# Nanobody edits against a SnoaL-like domain-containing protein

The target is a SnoaL-like domain-containing protein from Erysipelotrichaceae.

Target sequence: MDVSKVLENYVAGLNSGKADQVASLFAEECSFVDGGARLLKFPDVVASGREGVKNAFEGVFKTYSVEAKIVKLNPNSMEYDVELAGLHIPCIGAATCNKDGLITEYIVRPR

Starting nanobody, numbered sequentially like the target: DVQLVESGGGLVQAGGSLRVSCAASGRTSSLFAMGWFRQAPGKEREFVAAIEANGNVMYYADSVKGRFTISRDSAKNTVYLQMNSLKPEDTAVYYCAAVTRNLGLLVSNSDLFDYWGQGTQVTVSS

Folding the sequences together gives this model.
């Protein structure tokens, strides 16, 4: 399945600063694991479900400015750069979607 | 107005497992998150893990990711830290902490937590 459009929409969501926009890309039951911020000595984030994704991003967007740019886009993964409060995080993310095009699993790590 | 009581600490061999618990009482409905910090002798207190009150967002220090699991029982206002694959460097006093506001990634900053337990000793022998 080619989910590159969903990955583009995820980056657009990061740039919007709207937790609901990011969370809307996820299935009601899903897993989200973000290890990207460990490069800045921040904790890894694990979220369960669309509501968990929304809550995690509410926390991030309330506290930090986020800018993101895709560097390389593949059918079900991407290399992208995130600026968290101006601090650079080079990331690689991979998504699995259900038949409705909603993310059921998303994993991010630093590259 | 919130009291935190840790339990479950003890002595365990390297490679072993241990579960510590933190029971919250008082005005617990105001809590946004609960978590664990640890302090070894001669070292600064460091973040271990935290969980949001609704149980759907967890945070882990890099040093414990994959080995420790934080969870909560909302009916009992109790948070658990399951510690597997323990190492001698995990030896510390483990403190339960709680906060009323959404800290996001700042959950690793102990200065921002409102309530603290008295701590429970975990000792990992080689």
């Amino acid at each position: 399945m080619d989910v590159s459009k969903v990955l583009e929409n995820y980056v657009a969501g990061l740039n919007s600063g709207k937790a609901d926009q990011v969370a809307s890309l996820f299935a009601e039951e899903c897993s989200f694991v973000d290890g990207g911020a460990r490069l800045l000595k921040f904790p890894d984030v694990v979220a369960s479900g669309r509501e968990g994704v929304k809550n995690a991003f509410e926390g991030v967007f309330k506290t930090y400015s986020v800018e993101a740019k895709i560097v390389k886009l593949n059918p079900n993964s991407m290399e992208y750069d995130v600026e968290l409060a101006g601090l650079h995080i080079p990331c690689i993310g991979a998504a699995t979607c259900n038949k409705d095009g909603l993310i059921t699993e998303y994993i991010v790590r630093p590259r | 107005d919130v009291q935190l009581v840790e339990s479950g600490g003890g002595l365990v061999q390297a490679g072993g497992s241990l579960r510590v618990s933190c029971a919250a009482s008082g005005r617990t409905s105001s809590l946004f998150a609960m978590g664990w910090f640890r302090q070894a002798p001669g070292k600064e207190r460091e973040f271990v893990a935290a969980i949001e009150a609704n149980g759907n967002v967890m945070y882990y220090a890099d040093s414990v990711k994959g080995r420790f699991t934080i969870s909560r029982d909302s009916a009992k206002n109790t948070v658990y830290l399951q510690m597997n694959s323990l190492k001698p460097e995990d030896t510390a006093v483990y403190y339960c902490a709680a906060v009323t506001r959404n800290l996001g990634l700042l959950v690793s900053n102990s200065d921002l937590f409102d309530y603290w337990g008295q701590g429970t000793q975990v000792t990992v022998s080689s």

All structures are computer models, and all binding effects are predicted from them rather than measured.

## CDR3 and CDR2 at the target surface

Round 1 tests p.Asn102Asp in the nanobody's CDR3, where the asparagine grazes target Glu58 and Gly59. When this edit is introduced, the predicted complex is far weaker than the baseline, the best design so far. No reliable binding pose emerges. The position may depend on its neutral amide, for which a negative charge near target Glu58 would be a poor substitute.

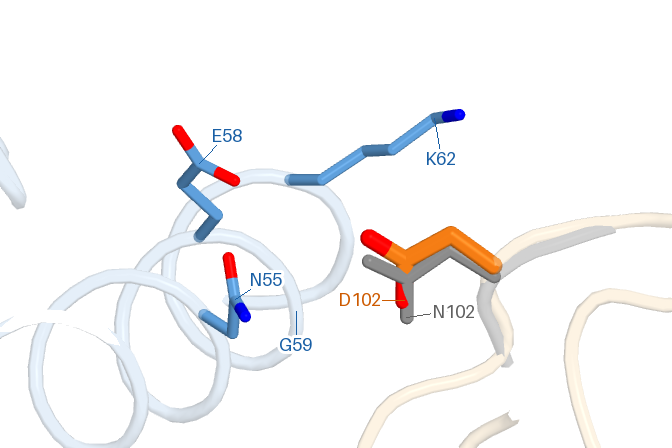
Close-up of p.Asn102Asp overlaid on the baseline pose, with the old side chain gray, the new one orange and target Asn55, Glu58, Gly59 and Lys62 blue. Each close-up shows one of several predicted models, with close polar atoms joined by dashes; the discussion ignores those that don't recur across predictions.

Round 2 makes p.Leu105Ile, at a CDR3 leucine that rests against target Phe42 and Tyr64. The sequence containing it is predicted to bind much more loosely, and cannot be placed on the target with confidence. Isoleucine is similarly hydrophobic but branches closer to the backbone, which suggests that shape matters beside these aromatic rings.

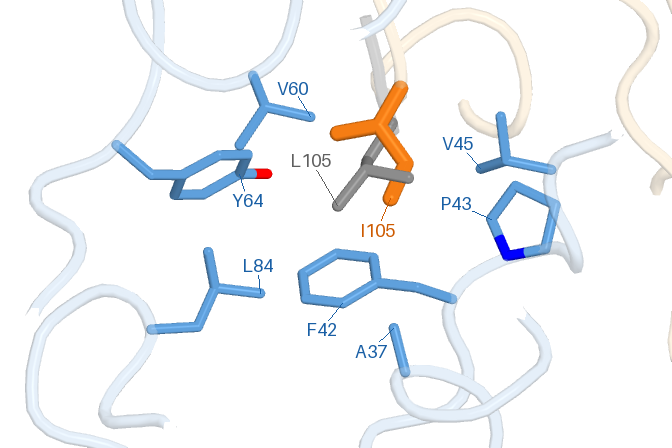
The p.Leu105Ile variant on the baseline pose, with target residues including Phe42, Val60 and Tyr64.

Round 3 introduces p.Tyr59Arg in CDR2, where the tyrosine lies against target Pro43 and Val45. If this edit were made, binding is expected to be severely compromised. The model finds no dependable pose, probably because a flexible, charged chain cannot cover these nonpolar residues as a flat ring does.

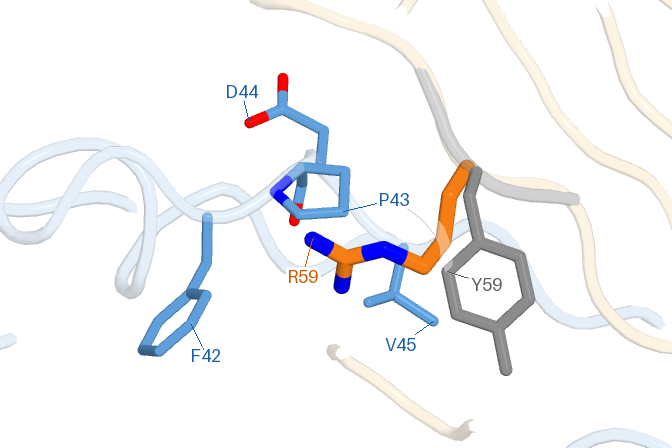
The p.Tyr59Arg variant on the baseline pose, near target Phe42, Pro43, Asp44 and Val45.

Round 4 tests p.Leu105Asn, again replacing the leucine beside target Phe42 and Tyr64. Computed scoring places it far below the baseline, with no trustworthy pose. Asparagine roughly keeps leucine's branching pattern but is polar, so the site appears to need both the shape and the hydrocarbon character.

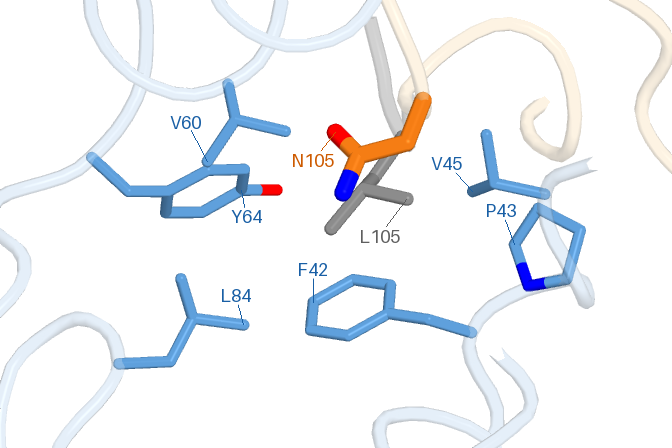
The p.Leu105Asn variant on the baseline pose, with target residues including Phe42, Tyr64 and Leu84.

Round 5 makes p.Ser108Thr, at a CDR3 serine in marginal contact with target Pro43. Predicted affinity after this edit is sharply reduced, and the pose is uncertain. The added methyl group might crowd the loop or alter its conformation, but so light a contact does not explain the size of the effect.

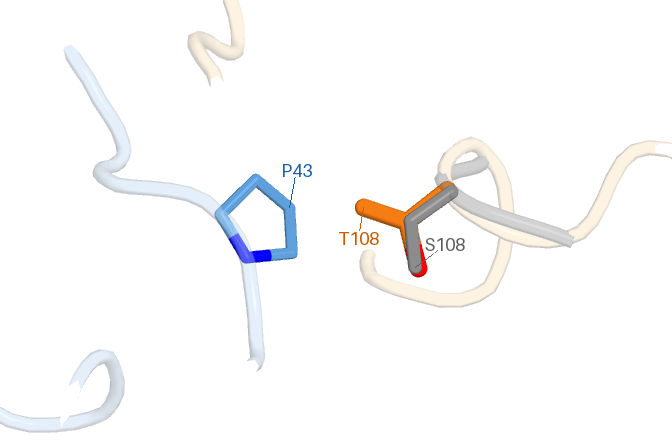
The p.Ser108Thr variant on the baseline pose, beside target Pro43.

Round 6 introduces p.Leu103Ser in CDR3, where the leucine only brushes target Thr63. When it is introduced, the modelled complex is about as tight as the baseline, which is retained. Serine brushes the same residue. Tolerance of so different a side chain suggests that this position contributes little to the interface.

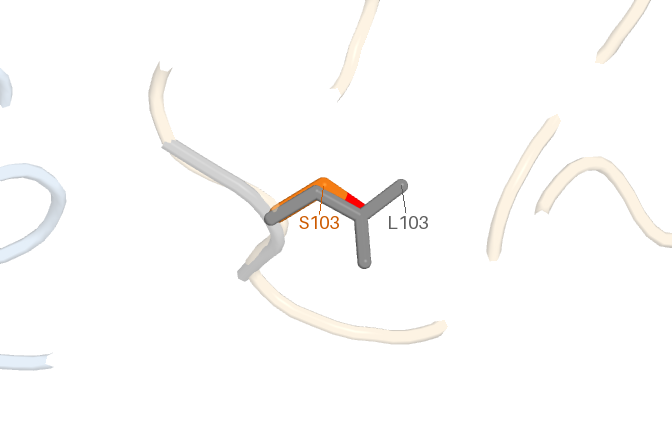
Close-up of p.Leu103Ser, with no target residue near enough to be drawn.

Round 7 combines p.Leu105Asn + p.Ser108Glu, replacing the contact with target Phe42 and Tyr64 and the faint one with target Pro43. The sequence containing both is predicted to bind far more loosely, and yields no reliable pose. Since p.Leu105Asn does this alone, the effect of the glutamate is unknown, beyond its failure to compensate.

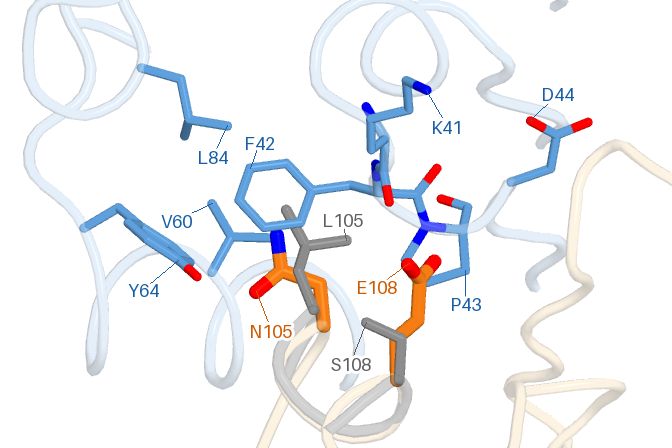
The p.Leu105Asn + p.Ser108Glu variant on the baseline pose, with target residues including Phe42, Pro43, Asp44 and Tyr64.

## CDR2 and the margins of CDR3

Round 8 tests p.Tyr59Phe, removing the hydroxyl from the CDR2 ring that covers target Pro43 and Val45. If this edit were made, predicted binding would improve, and the variant becomes the baseline. Phenylalanine keeps both contacts, and nanobody Asn56 now also presses against target Ser48. Together with the arginine result, this suggests that the ring supplies the useful contact and the hydroxyl is dispensable.

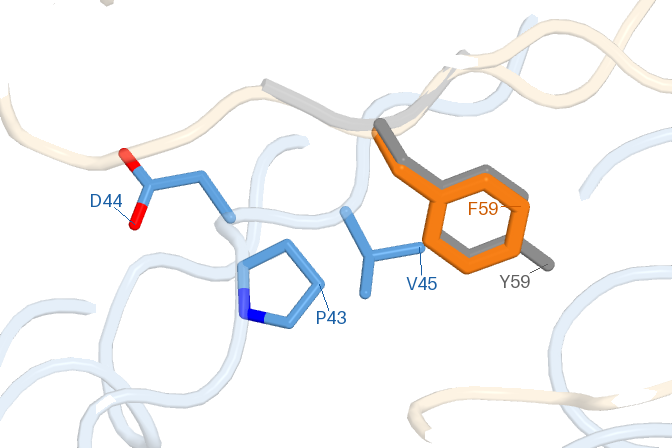
Close-up of p.Tyr59Phe with target Pro43, Asp44 and Val45.

Round 9 pairs p.Asn102Ala + p.Phe113Tyr, both in CDR3. In the current baseline, Asn102 skims target Glu58, Gly59, Lys62 and Thr63, while Phe113 has no persistent target contact. Computed scoring puts the pair far below the baseline, and no pose is well supported. Loss of the amide would fit round 1, but the new hydroxyl could also disturb the loop, and the two effects cannot be separated.

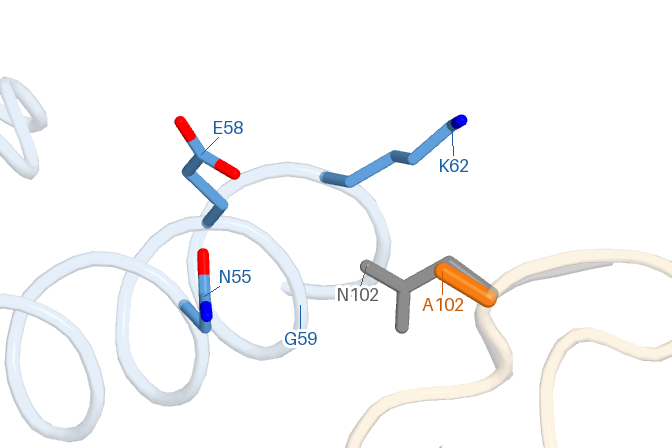
The p.Asn102Ala edit overlaid on the baseline pose, near target Asn55, Glu58, Gly59 and Lys62.

Round 10 combines p.Asn102Arg + p.Val107Phe. Asn102 has the same light contacts, and Val107, also in CDR3, grazes target Pro43. Predicted affinity after these edits is greatly reduced. Arg102 forms a salt bridge with target Glu58 and a hydrogen bond to the backbone of target Asn55, but sits near the like charge of target Lys62. Phe107 makes no lasting contact, and the packing of nanobody Asn56 on target Ser48 and of nanobody Ser108 on target Pro43 is lost. Either larger side chain may disturb the fit, and the new salt bridge is evidently not enough to offset the losses.

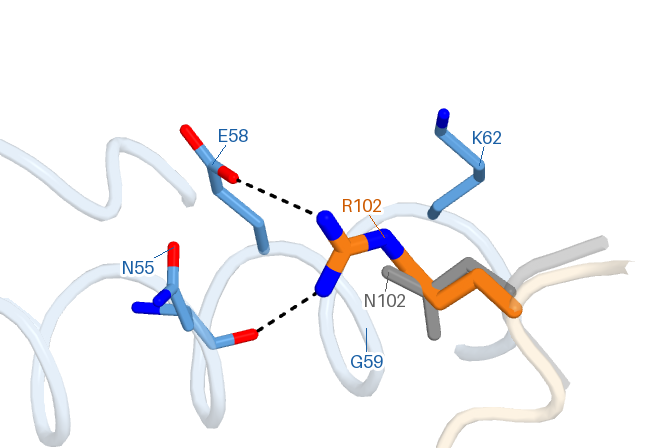
Close-up of p.Asn102Arg with target Asn55, Glu58, Gly59 and Lys62.

Round 11 makes p.Glu52Gln in CDR2, where the glutamate lightly touches target Asn55. When this edit is introduced, the predicted complex is tighter, and Gln52 joins Phe59 in the baseline. Glutamine makes the same slight contact, so the contacts do not explain the gain. A neutral amide may simply be easier to accommodate than a charge at the edge of the interface.

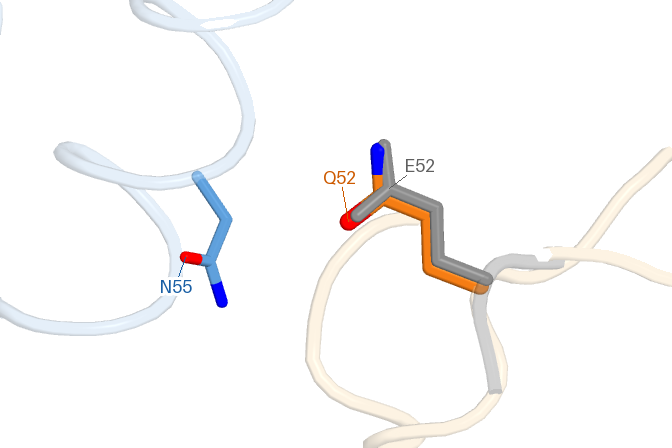
Close-up of p.Glu52Gln beside target Asn55.

## The CDR2 strand and the aromatic patch

Round 12 tests p.Val57Ile, at a CDR2 valine nestled against Gly52, Asn55 and Ala56 of a target helix. The sequence containing it is predicted to bind much more loosely. Isoleucine touches the same residues, but neighboring nanobody Asn56 loses its hydrogen bond to target Asn55. The fit seems close enough that even one extra carbon disturbs the adjacent residue.

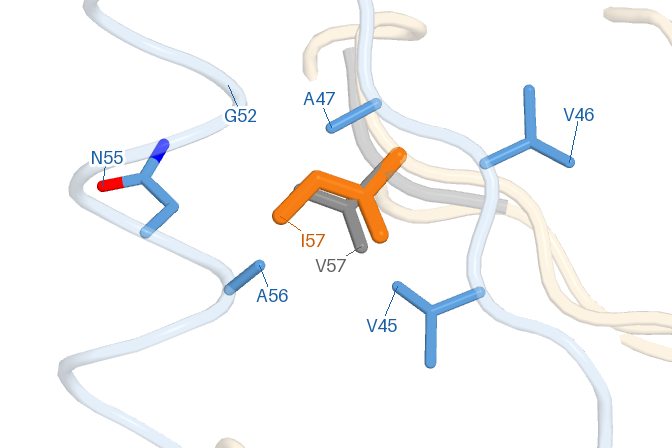
Close-up of p.Val57Ile with target residues including Gly52, Asn55 and Ala56.

Round 13 introduces p.Val57Thr at the same valine against the target helix. If this edit were made, modelled binding would be badly compromised. Threonine hydrogen-bonds to the backbone of target Gly52 and still meets target Ala56, but nanobody Asn56 loses both its packing on target Gly52 and its hydrogen bond to target Asn55. Nanobody Lys65 also comes near the like charge of target Arg38. Both replacements disrupt Asn56, suggesting that valine's size and nonpolar surface together keep this segment seated.

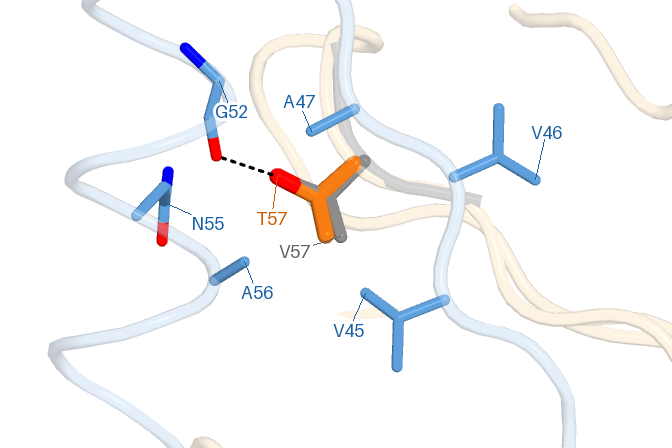
Close-up of p.Val57Thr with target residues including Val46, Gly52, Asn55 and Ala56.

Round 14 makes p.Met58Ala in CDR2. The methionine lies against target Val46, and their backbones are hydrogen-bonded. Computed scoring ranks the edit far below the baseline. Alanine keeps no stable contact with the target, not even the backbone bond that it could in principle form. A substantial side chain therefore appears to help hold the two strands together.

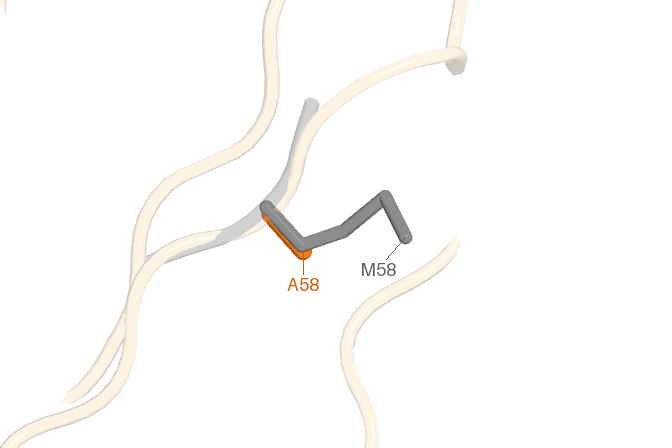
Close-up of p.Met58Ala with the earlier nanobody overlaid on the new pose and no target residue near enough to be drawn.

Round 15 tests p.Leu105Thr, at the CDR3 leucine against target Phe42 and Tyr64. Predicted affinity after this edit falls steeply, and the pose cannot be assigned with confidence. Threonine combines isoleucine's early branching with a polar group, so the result supports a need for both leucine's shape and its hydrophobicity.

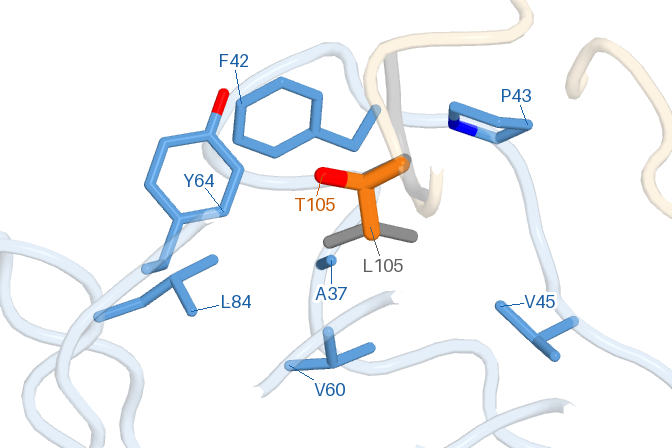
The p.Leu105Thr variant on the baseline pose, with target residues including Phe42, Val60 and Tyr64.

Round 16 combines p.Met58Phe + p.Phe59Tyr in CDR2. Met58 pairs with and leans on target Val46, while Phe59 covers target Pro43 and Val45. When both edits are introduced, the predicted complex is tighter, and the variant becomes the baseline. The new residues preserve all these contacts, including the backbone bond. Framework Lys65 of the nanobody gains a salt bridge with target Asp44, although it also approaches target Arg38. A ring at position 58 may cover target Val46 better, and round 8 favored phenylalanine over tyrosine at 59, but neither edit is tested alone on this baseline, so credit stays with the pair.

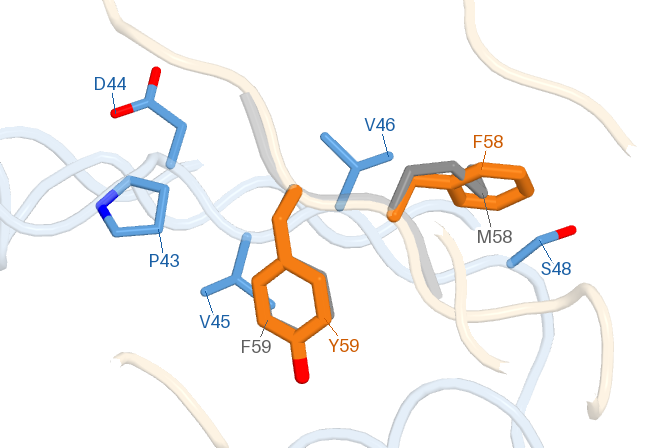
Close-up of p.Met58Phe + p.Phe59Tyr with target Pro43, Asp44, Val45, Val46 and Ser48.

## The interface as a whole

The best design is that of round 16. It carries p.Glu52Gln + p.Met58Phe relative to the start, with position 59 back to tyrosine. Its interface is modelled with confidence, and it is predicted to bind far better than the starting nanobody.

Final sequence: DVQLVESGGGLVQAGGSLRVSCAASGRTSSLFAMGWFRQAPGKEREFVAAIQANGNVFYYADSVKGRFTISRDSAKNTVYLQMNSLKPEDTAVYYCAAVTRNLGLLVSNSDLFDYWGQGTQVTVSS

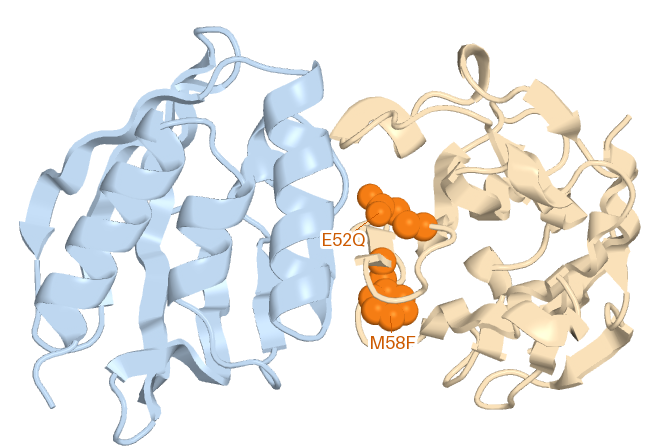
The whole final complex, with the target pale blue, the nanobody pale orange and the side chains that differ from the start as orange spheres.

The predictions favor a binder that runs alongside the target's exposed strand, with the backbones of nanobody Asn56, Phe58 and Tyr60 hydrogen-bonded to target Ser48, Val46 and Asp44, respectively. Along this stretch they favor valine at nanobody position 57 against the target helix, a large nonpolar side chain at 58 over target Val46, and an aromatic ring at 59 over target Pro43 and Val45. Neutral glutamine is preferred to glutamate at nanobody position 52.

In CDR3, the predictions favor leucine at 105 against target Phe42 and Tyr64, and retention of Asn102 and Ser108, whereas position 103 tolerates serine. Nanobody Leu106 against target Thr63 and Tyr64, Phe47 against target Pro43, and the salt bridges from Asp62 and Lys65 to target Arg38 and Asp44 complete the modelled interface, though none of these positions is varied.

The changes to avoid, on these predictions, are polar or β-branched replacements at nanobody position 105, added bulk or polarity at 57, truncation at 58, arginine at 59, aspartate at 102 and threonine at 108. New hydrogen bonds or salt bridges are not favored when they come at the cost of existing packing.